Q: A phenylalanine on a helix sits at the heart of this site, and much of the binder's first helix lies against it. The target is a LytR/AlgR family response regulator transcription factor from Paenibacillus, and the binder is a 63-residue minibinder. What are the starting sequences?

Target: MLKIYLLDCDEDHMRRMKDIFGHMPETQVVGCSSNPKIALNEVEALKPDAVFLDIELEGISGLDMSDIIRAKCAAEIVFVTASRHYALHAFEKQAVDYILKPLTADRLLRTIGLLDKRSSLPESRLL
Starting binder: MLSAREVRRRLFEMRQAAQEELEAIMARRDNGEISDEEADDRIVERADRYFDEVLEVLEQLEQ

Predicted starting complex, target first:
Amino acid sequence: MLKIYLLDCDEDHMRRMKDIFGHMPETQVVGCSSNPKIALNEVEALKPDAVFLDIELEGISGLDMSDIIRAKCAAEIVFVTASRHYALHAFEKQAVDYILKPLTADRLLRTIGLLDKRSSLPESRLL
Amino acid sequence: MLSAREVRRRLFEMRQAAQEELEAIMARRDNGEISDEEADDRIVERADRYFDEVLEVLEQLEQ
Repeated sequence: MLKIYLLDCDEDHMRRMKDIFGHMPETQVVGCSSNPKIALNEVEALKPDAVFLDIELEGISGLDMSDIIRAKCAAEIVFVTASRHYALHAFEKQAVDYILKPLTADRLLRTIGLLDKRSSLPESRLL
Repeated sequence: MLSAREVRRRLFEMRQAAQEELEAIMARRDNGEISDEEADDRIVERADRYFDEVLEVLEQLEQ
């Protein structure tokens, strides 16, 4: 059971993500927020396996937010964003995946496979 | 099937190869050979292929 946290300011896309994950029995959305400060507190408390976050957040870049999350917990980072512009930066941040909006169930299958299989390799951040 | 050590080695090599290819795309953009938008598209496409390759290698991990 993969515990998922969602951080995204786009309400329509947040509903889409919840619906897609809700049809995937191997996953559980344990929390979500549109506010980076709230998300950080919740991620620390909930200890999700992965955080799916947009890069274009209010007040802070998701790229910087990913650094802050990783400093505080072991969650893997998956970027889900409308922009193609940040793909190199996301690669350099060693994110598990970089997903262009809109999220689809088929596209998510690779990401879930990466998250599941990476947990089988001890003591390594893989990219 | 591959050992964990072999998987880590192949993932390291694959990441280095992807990094070099991404840097080559950036160099072409910086030289004006391709637009910013075309470079972004090529970077997304190459990174996406890297993630596919990573999954394929991880699926070979010995139990």

A: That phenylalanine is the target's Phe91. In the starting model the binder's Arg15, Ala18, Gln19 and Leu22 on helix 1, and Tyr50 on helix 2, all touch it. Nearby, binder aspartates on helix 2 face the target's Arg84, Arg107 and Arg110. Everything here, contacts and outcomes alike, is computed from predicted structures scored at the interface, not measured.

Q: Trial 1 changes a helix 2 residue of the starting design. True or false: the Ala47→Leu variant binds the target less tightly than the best design so far does?

A: False; it is predicted to bind far more tightly, and the mutation is kept. Ala47 has no steady contact with the target. Leu47 reaches the target's Ala87, Phe91 and Tyr98, though the binder's Val44 lets go of Ala87. The likely reason is size: a larger nonpolar side chain covers a greasy patch that alanine leaves open.

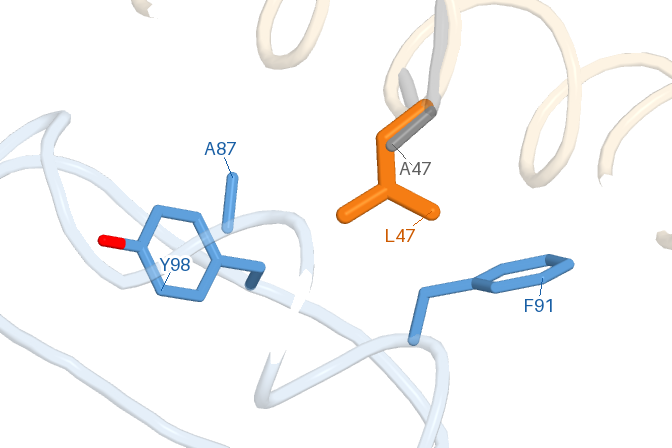
Ala47→Leu beside the target's Ala87, Phe91 and Tyr98, with the old side chain gray, the new one orange and the target's residues blue. These views use one predicted model apiece and draw its polar contacts as dashes; the text goes by what most predictions agree on, which may be fewer bonds.

Q: Trial 2 makes two mutations on helix 1. Is binding lost with Arg8→Tyr and Ala18→Tyr?

A: No, it's gained: predicted binding improves, and both tyrosines are carried forward. Arg8 rests only on the target's Leu121. Tyr8 touches Leu121, Ser124 and Leu126, and its side chain hydrogen-bonds to the backbone of Pro122. At position 18, both alanine and tyrosine meet Phe91. The wider contacts at position 8 suggest that it contributes, but the pair is tested together, so the credit can't be divided.

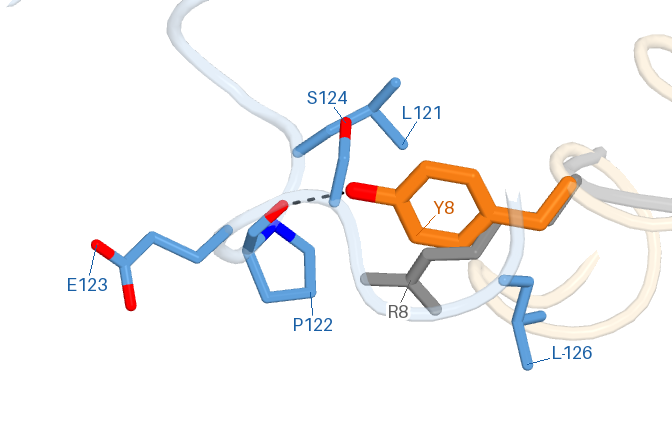
Arg8→Tyr near the target's Leu121, Pro122, Glu123, Ser124 and Leu126.

Q: Trial 3 returns to helix 2. True or false: Leu47→Met strengthens binding to the target?

A: False; predicted binding gets much weaker, so Leu47 stays. Leucine sits against the target's Ala87, Phe91 and Tyr98, whereas the model can't place Met47 reliably. Both side chains are nonpolar, so greasiness alone isn't enough here. Methionine's greater flexibility may be what costs it a settled position.

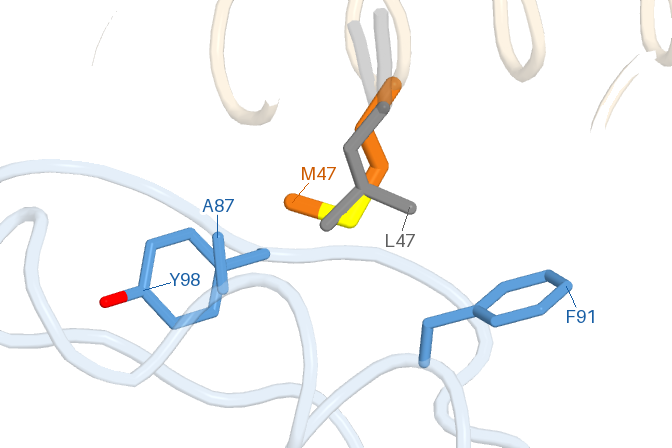
Leu47→Met near the target's Ala87, Phe91 and Tyr98.

Q: Trial 4 removes a negative charge from helix 2. How does Asp52→Asn look for binding?

A: Unremarkable, with predicted binding about unchanged; the best design so far keeps Asp52. The aspartate forms a salt bridge with the target's Arg110. Asparagine gives that up but hydrogen-bonds to the same arginine and still lies against it. Polarity without charge probably serves well enough at this spot.

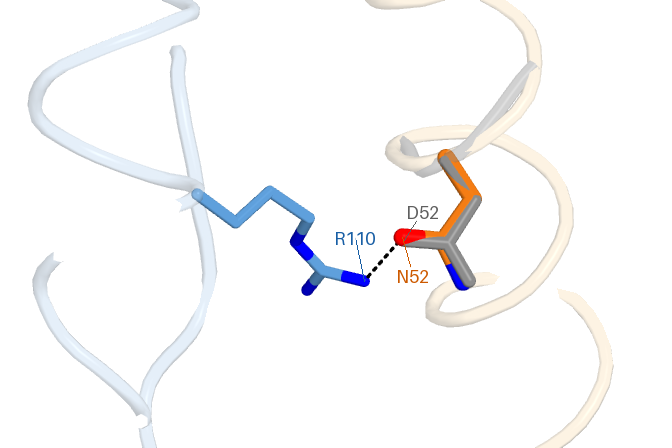
Asp52→Asn beside the target's Arg110.

Q: Trial 5 pairs a mutation on each helix. Does Phe12→Ile with Leu55→Lys sacrifice binding strength?

A: Yes, a great deal of strength is predicted to be sacrificed, and neither mutation is kept. Phe12 on helix 1 only grazes the target's Leu126, and Ile12 has no steady contact. On helix 2, Leu55 touches Arg110, Gly113 and Leu114; Lys55 loses Arg110. Placing a positive charge near that arginine is a plausible cost, but the two mutations aren't separated.

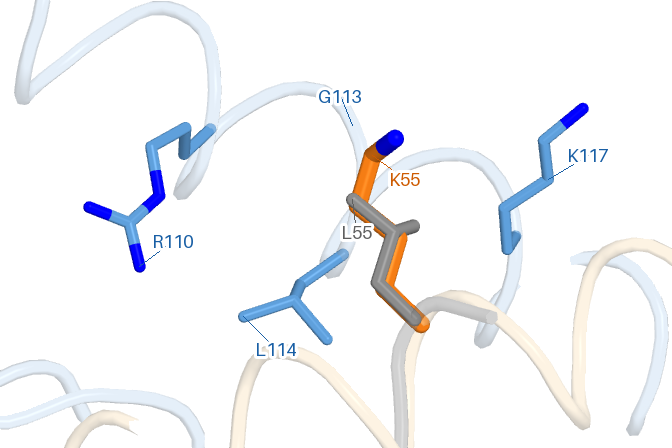
Leu55→Lys near the target's Arg110, Gly113, Leu114 and Lys117.

Q: Trial 6 swaps a charged helix 1 residue for a nonpolar one. True or false: the Arg15→Met variant binds the target less tightly than the best design so far does?

A: True, it is predicted to bind far less tightly, so Arg15 remains. The arginine side chain hydrogen-bonds to the backbone of the target's Phe91 and also lies against Phe91 and Gln94. Met15 keeps only the contact with Phe91. Methionine can't replace that hydrogen bond, which probably accounts for much of the loss.

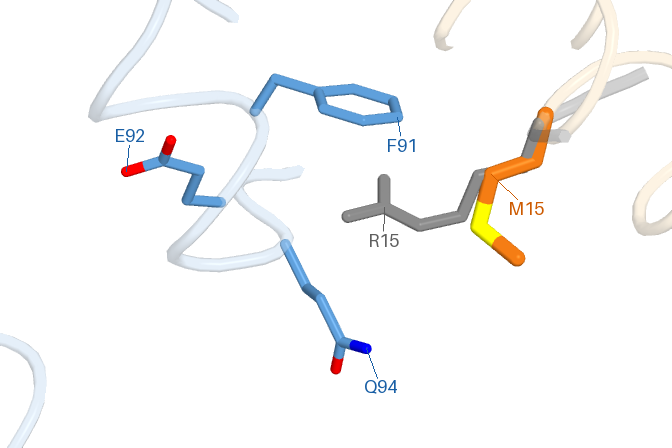
Arg15→Met near the target's Phe91, Glu92 and Gln94.

Q: Trial 7 alters helix 2 and the loop near the binder's end. Is binding lost with Val44→Gln and Leu61→Val?

A: Yes, predicted binding declines sharply, and both original residues stay. Val44 touches the target's Arg84, and Leu61 touches Ser120 and Leu121. Neither replacement has a reliably modelled position. Glutamine is more polar than valine, and valine is smaller than leucine, so either could weaken a nonpolar contact. The trial can't say which matters more.

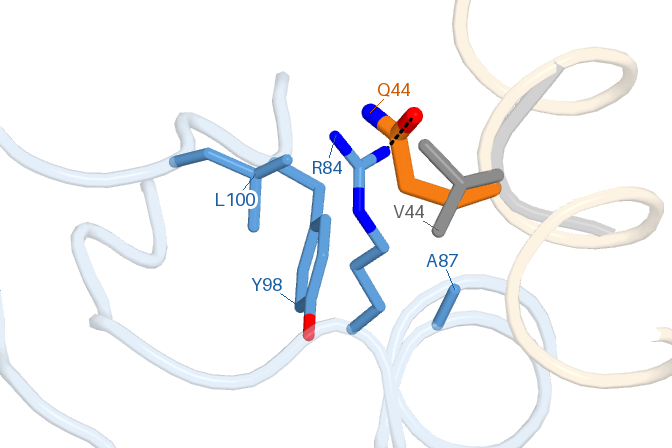
Val44→Gln near the target's Arg84, Ala87, Tyr98 and Leu100.

Q: Trial 8 exchanges two nonpolar residues on helix 1. True or false: Leu11→Met with Leu22→Phe strengthens binding to the target?

A: True, predicted binding improves, and both mutations are carried forward. Leu11 has no steady contact, while Met11 lightly brushes the target's Arg118 and Leu121. Leu22 and Phe22 both touch Leu88 and Phe91. A larger aromatic side chain may cover those two better, but Tyr8 and Ala4 also gain contacts with the target's Leu127, so the source of the gain isn't isolated.

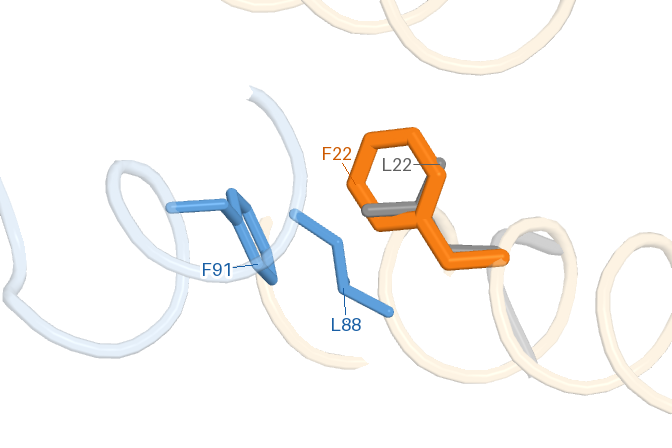
Leu22→Phe beside the target's Leu88 and Phe91.

Q: Trial 9 trims a small helix 1 residue. How does Ala24→Gly look for binding?

A: Unremarkable, with predicted binding about unchanged; Ala24 stays. Neither residue has a steady contact with the target, which fits the flat result. Glycine often makes a helix less stable, but no such cost shows in this prediction.

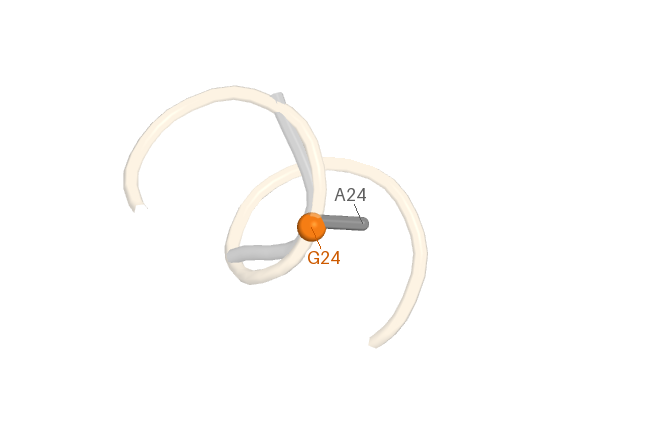
Ala24→Gly, with no target residue close enough to be drawn.

Q: Trial 10 puts a negative charge on helix 2, close to a target lysine. Does Leu58→Glu sacrifice binding strength?

A: Yes, a large share of strength is predicted to be lost, and Leu58 stays. The leucine lies against the target's Lys117. Glu58 might be expected to pair with that lysine, yet the model gives it no dependable position and shows no salt bridge. The spot appears to favor a nonpolar side chain over opposite charge.

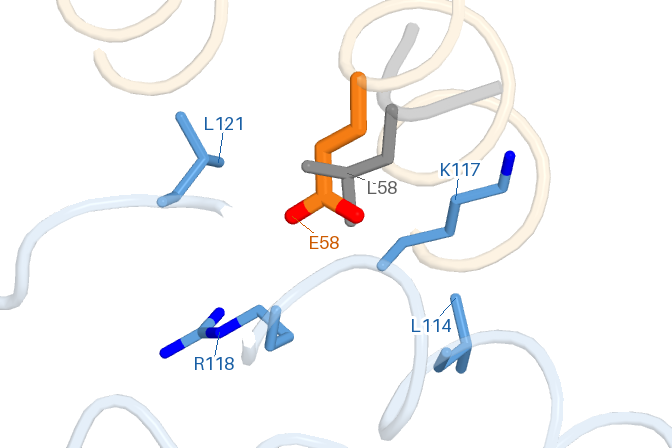
Leu58→Glu near the target's Leu114, Lys117, Arg118 and Leu121.

Q: Trial 11 takes two aromatic rings off helix 1. True or false: the Tyr18→Asn and Phe22→Leu variant binds the target less tightly than the best design so far does?

A: True, it is predicted to bind far less tightly, so Tyr18 and Phe22 stay. The list of contacts hardly explains it: position 18 still touches the target's Phe91, and position 22 still touches Leu88 and Phe91. Losing aromatic surface beside Phe91 may matter, but the pair leaves open which mutation does the damage.

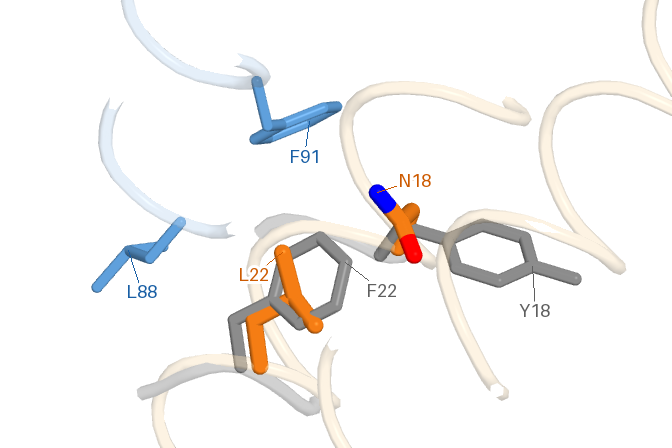
Phe22→Leu and Tyr18→Asn near the target's Leu88 and Phe91.

Q: Trial 12 changes one residue near each end of the binder. Is binding lost with Val7→Ile and Gln63→Asn?

A: No, it's preserved: predicted binding is about the same, and the best design so far stands. On helix 1, Val7 and Ile7 both touch the target's Leu121, as two similar nonpolar side chains might. In the end loop, Gln63 only skims Ser120, and Asn63 loses even that.

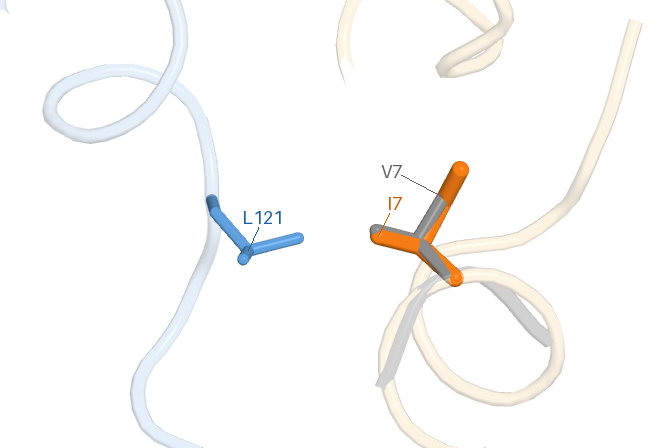
Val7→Ile beside the target's Leu121.

Q: Trial 13 adds a charge on helix 1 and removes one from helix 2. True or false: Ala4→Glu with Asp40→Tyr strengthens binding to the target?

A: False; predicted binding gets much weaker, and neither mutation is kept. Ala4 touches the target's Pro122 and Leu127; Glu4 keeps only Pro122. Asp40 touches Arg84 and His85 and hydrogen-bonds to His85, while Tyr40 merely rests on His85. Tyr8 also loses its hydrogen bonds to the backbone of Pro122 and Ser124. Lost polar contacts probably contribute, though the two mutations can't be told apart.

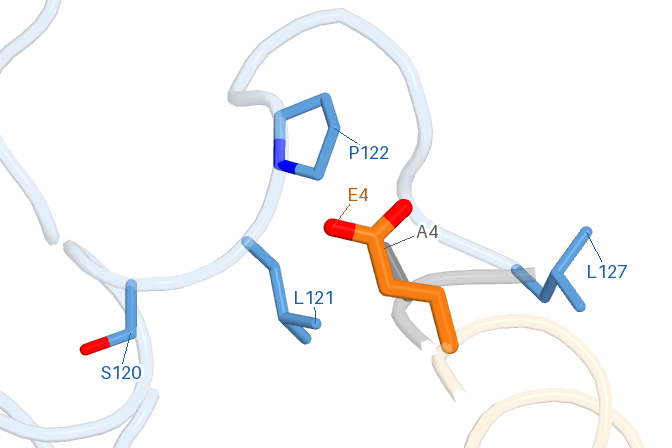
Ala4→Glu near the target's Ser120, Leu121, Pro122 and Leu127.

Q: Trial 14 goes back to the end loop. How does Gln63→Pro look for binding?

A: Unremarkable, with predicted binding about unchanged; Gln63 stays. Its faint touch on the target's Ser120 disappears with proline. So slight a contact probably has little to lose.

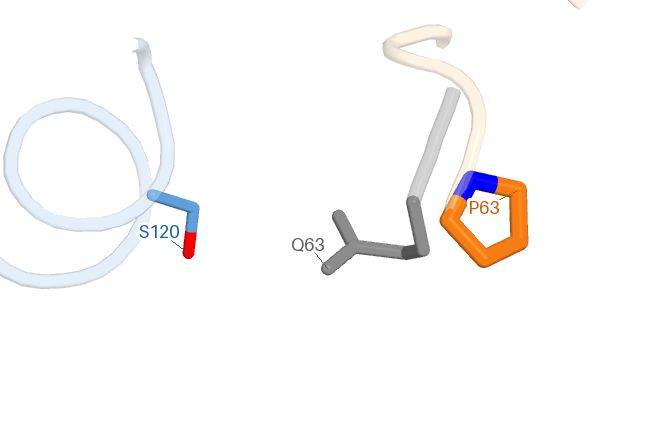
Gln63→Pro near the target's Ser120.

Q: Trial 15 alters two helix 1 residues, one of them reversing its charge. Does Met11→Ile with Arg15→Glu sacrifice binding strength?

A: Yes, some strength is predicted to be sacrificed, and both original residues stay. Ile11 loses Met11's light touch on the target's Arg118 and Leu121. Glu15 only grazes Phe91 and Gln94, without Arg15's hydrogen bond to the backbone of Phe91. That missing bond is a reasonable suspect, as it also vanishes with Met15, but here the mutations come together.

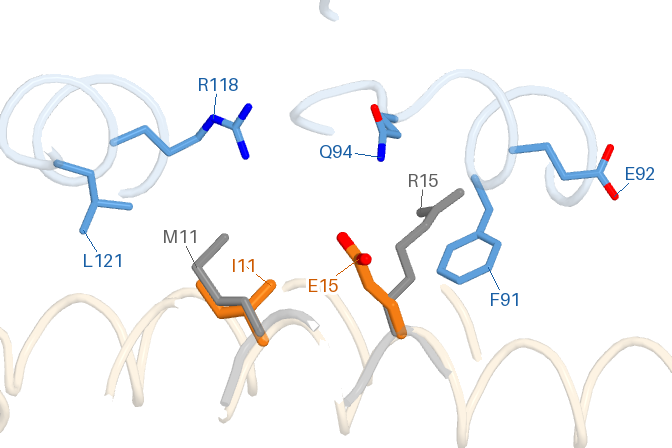
Arg15→Glu and Met11→Ile near the target's Phe91, Glu92, Gln94, Arg118 and Leu121.

Q: Trial 16 changes one residue on each helix. True or false: the Tyr18→Ala and Glu59→Met variant binds the target less tightly than the best design so far does?

A: False; predicted binding is roughly equal, and the best design so far is kept. Ala18 still touches the target's Phe91, and Met59, like Glu59, only grazes Lys117. The large ring at position 18 therefore seems dispensable, unless one mutation hides the other's effect.

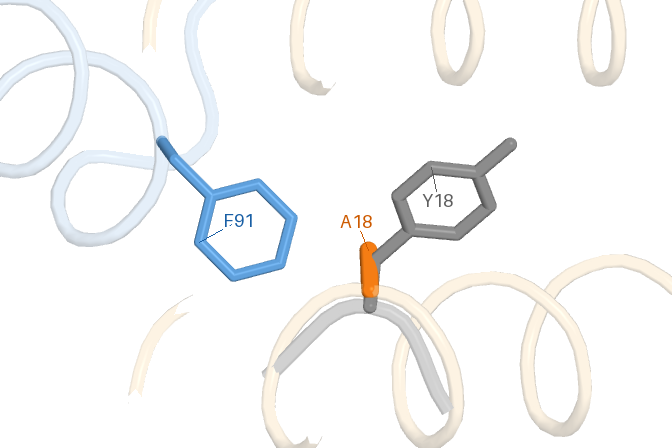
Tyr18→Ala beside the target's Phe91.

Q: Trial 17 replaces a helix 2 aromatic. Is binding lost with Phe51→Leu?

A: Yes, predicted binding declines sharply, so Phe51 stays. The phenylalanine touches the target's Ala95, Val96, Asp97, Arg110 and Leu114. Leu51 keeps the last three but loses Ala95 and Val96. Leucine is nonpolar too, but it is smaller and has no ring, so it probably covers too little.

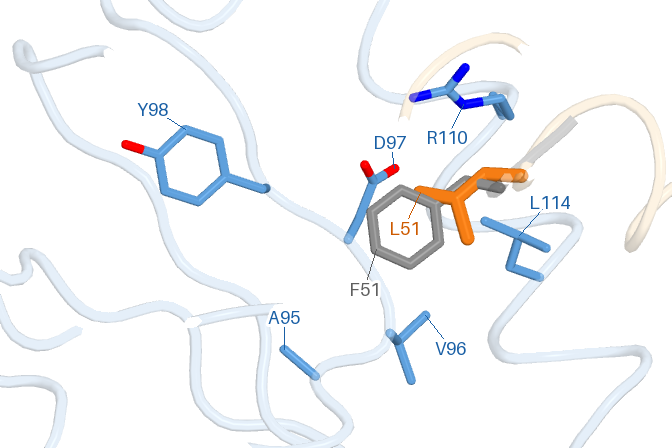
Phe51→Leu near the target's Ala95, Val96, Asp97, Tyr98, Arg110 and Leu114.

Q: Trial 18 shrinks a helix 1 tyrosine and enlarges a helix 2 valine. True or false: Tyr8→Ser with Val44→Ile strengthens binding to the target?

A: False; predicted binding gets weaker, and both original residues stay. Tyr8 touches every target residue from Leu121 to Ser124, plus Leu127, and hydrogen-bonds to the backbone of Pro122 and Ser124. Ser8 has no steady contact at all. Ile44 still meets Arg84, as Val44 does. The small serine probably can't reach, though the pairing leaves some doubt.

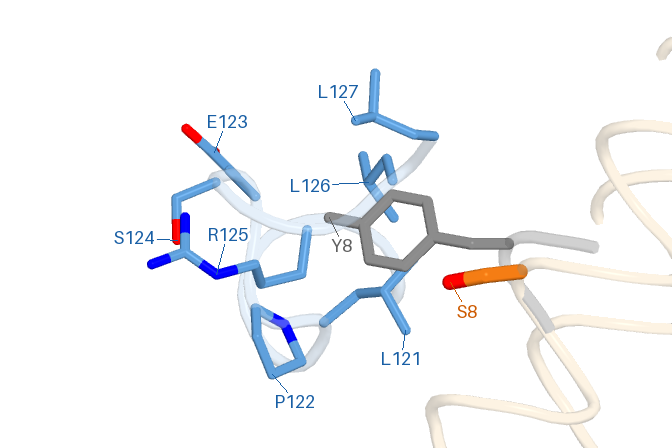
Tyr8→Ser near the target's Leu121, Pro122, Glu123, Ser124, Arg125, Leu126 and Leu127.

Q: Trial 19 changes helix 2 and the end loop together. How does Leu58→Gln with Leu61→Val look for binding?

A: Poor; predicted binding deteriorates badly, and neither mutation is kept. Leu58's contact with the target's Lys117 goes, as do Leu61's with Ser120 and Leu121, and neither new side chain is placed reliably. A polar residue at 58 is a likely part of the problem, since glutamate alone does badly there, but the share due to Val61 is unknown.

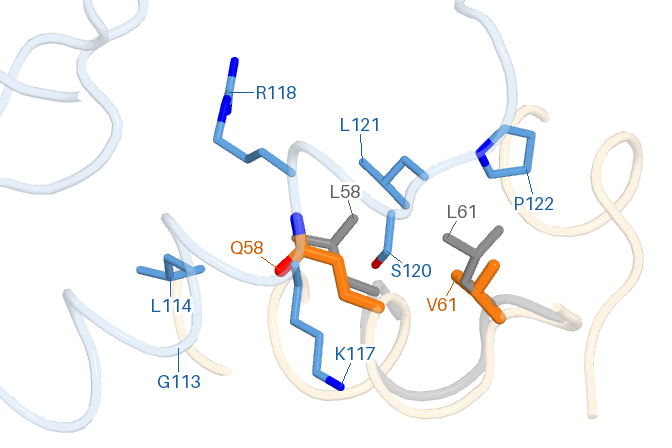
Leu58→Gln and Leu61→Val near the target's Gly113, Leu114, Lys117, Arg118, Ser120, Leu121 and Pro122.

Q: Which design stands as the overall best?

A: The one carrying Ala47→Leu, Arg8→Tyr, Ala18→Tyr, Leu11→Met and Leu22→Phe. It is predicted to bind far better than the start, with a confidently modelled interface.

Final binder: MLSAREVYRRMFEMRQAYQEEFEAIMARRDNGEISDEEADDRIVERLDRYFDEVLEVLEQLEQ

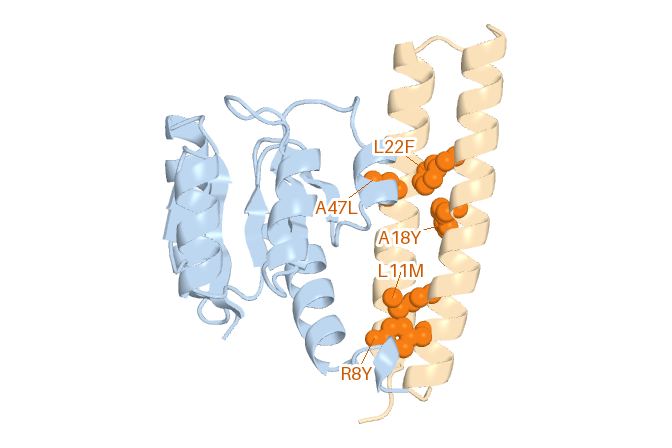
The whole final complex, with the target pale blue, the binder pale orange and the side chains that differ from the start as orange spheres.

Q: So what does this target want from a binder?

A: The predictions favor a well-fitted nonpolar face with polar contacts around it. On helix 2, position 47 wants leucine against Ala87, Phe91 and Tyr98; alanine is too small, and methionine fares badly. Position 51 wants phenylalanine, and position 58 a nonpolar side chain such as leucine. Leu55 probably belongs in the same group, though its lysine test is a paired one.

On helix 1, position 15 wants an arginine that can hydrogen-bond to the backbone of Phe91. Position 8 appears to want tyrosine, for its reach across Leu121 to Ser124, and position 22 may prefer phenylalanine; both rest on paired mutations. Asp48 and Asp52 suit Arg110, though asparagine serves about as well at 52.

The predictions advise against polar side chains at 58, and probably against lysine at 55. They also warn against assuming that one nonpolar residue can stand in for another at 47 or 51. Positions 24 and 63 look tolerant, so changes there promise little.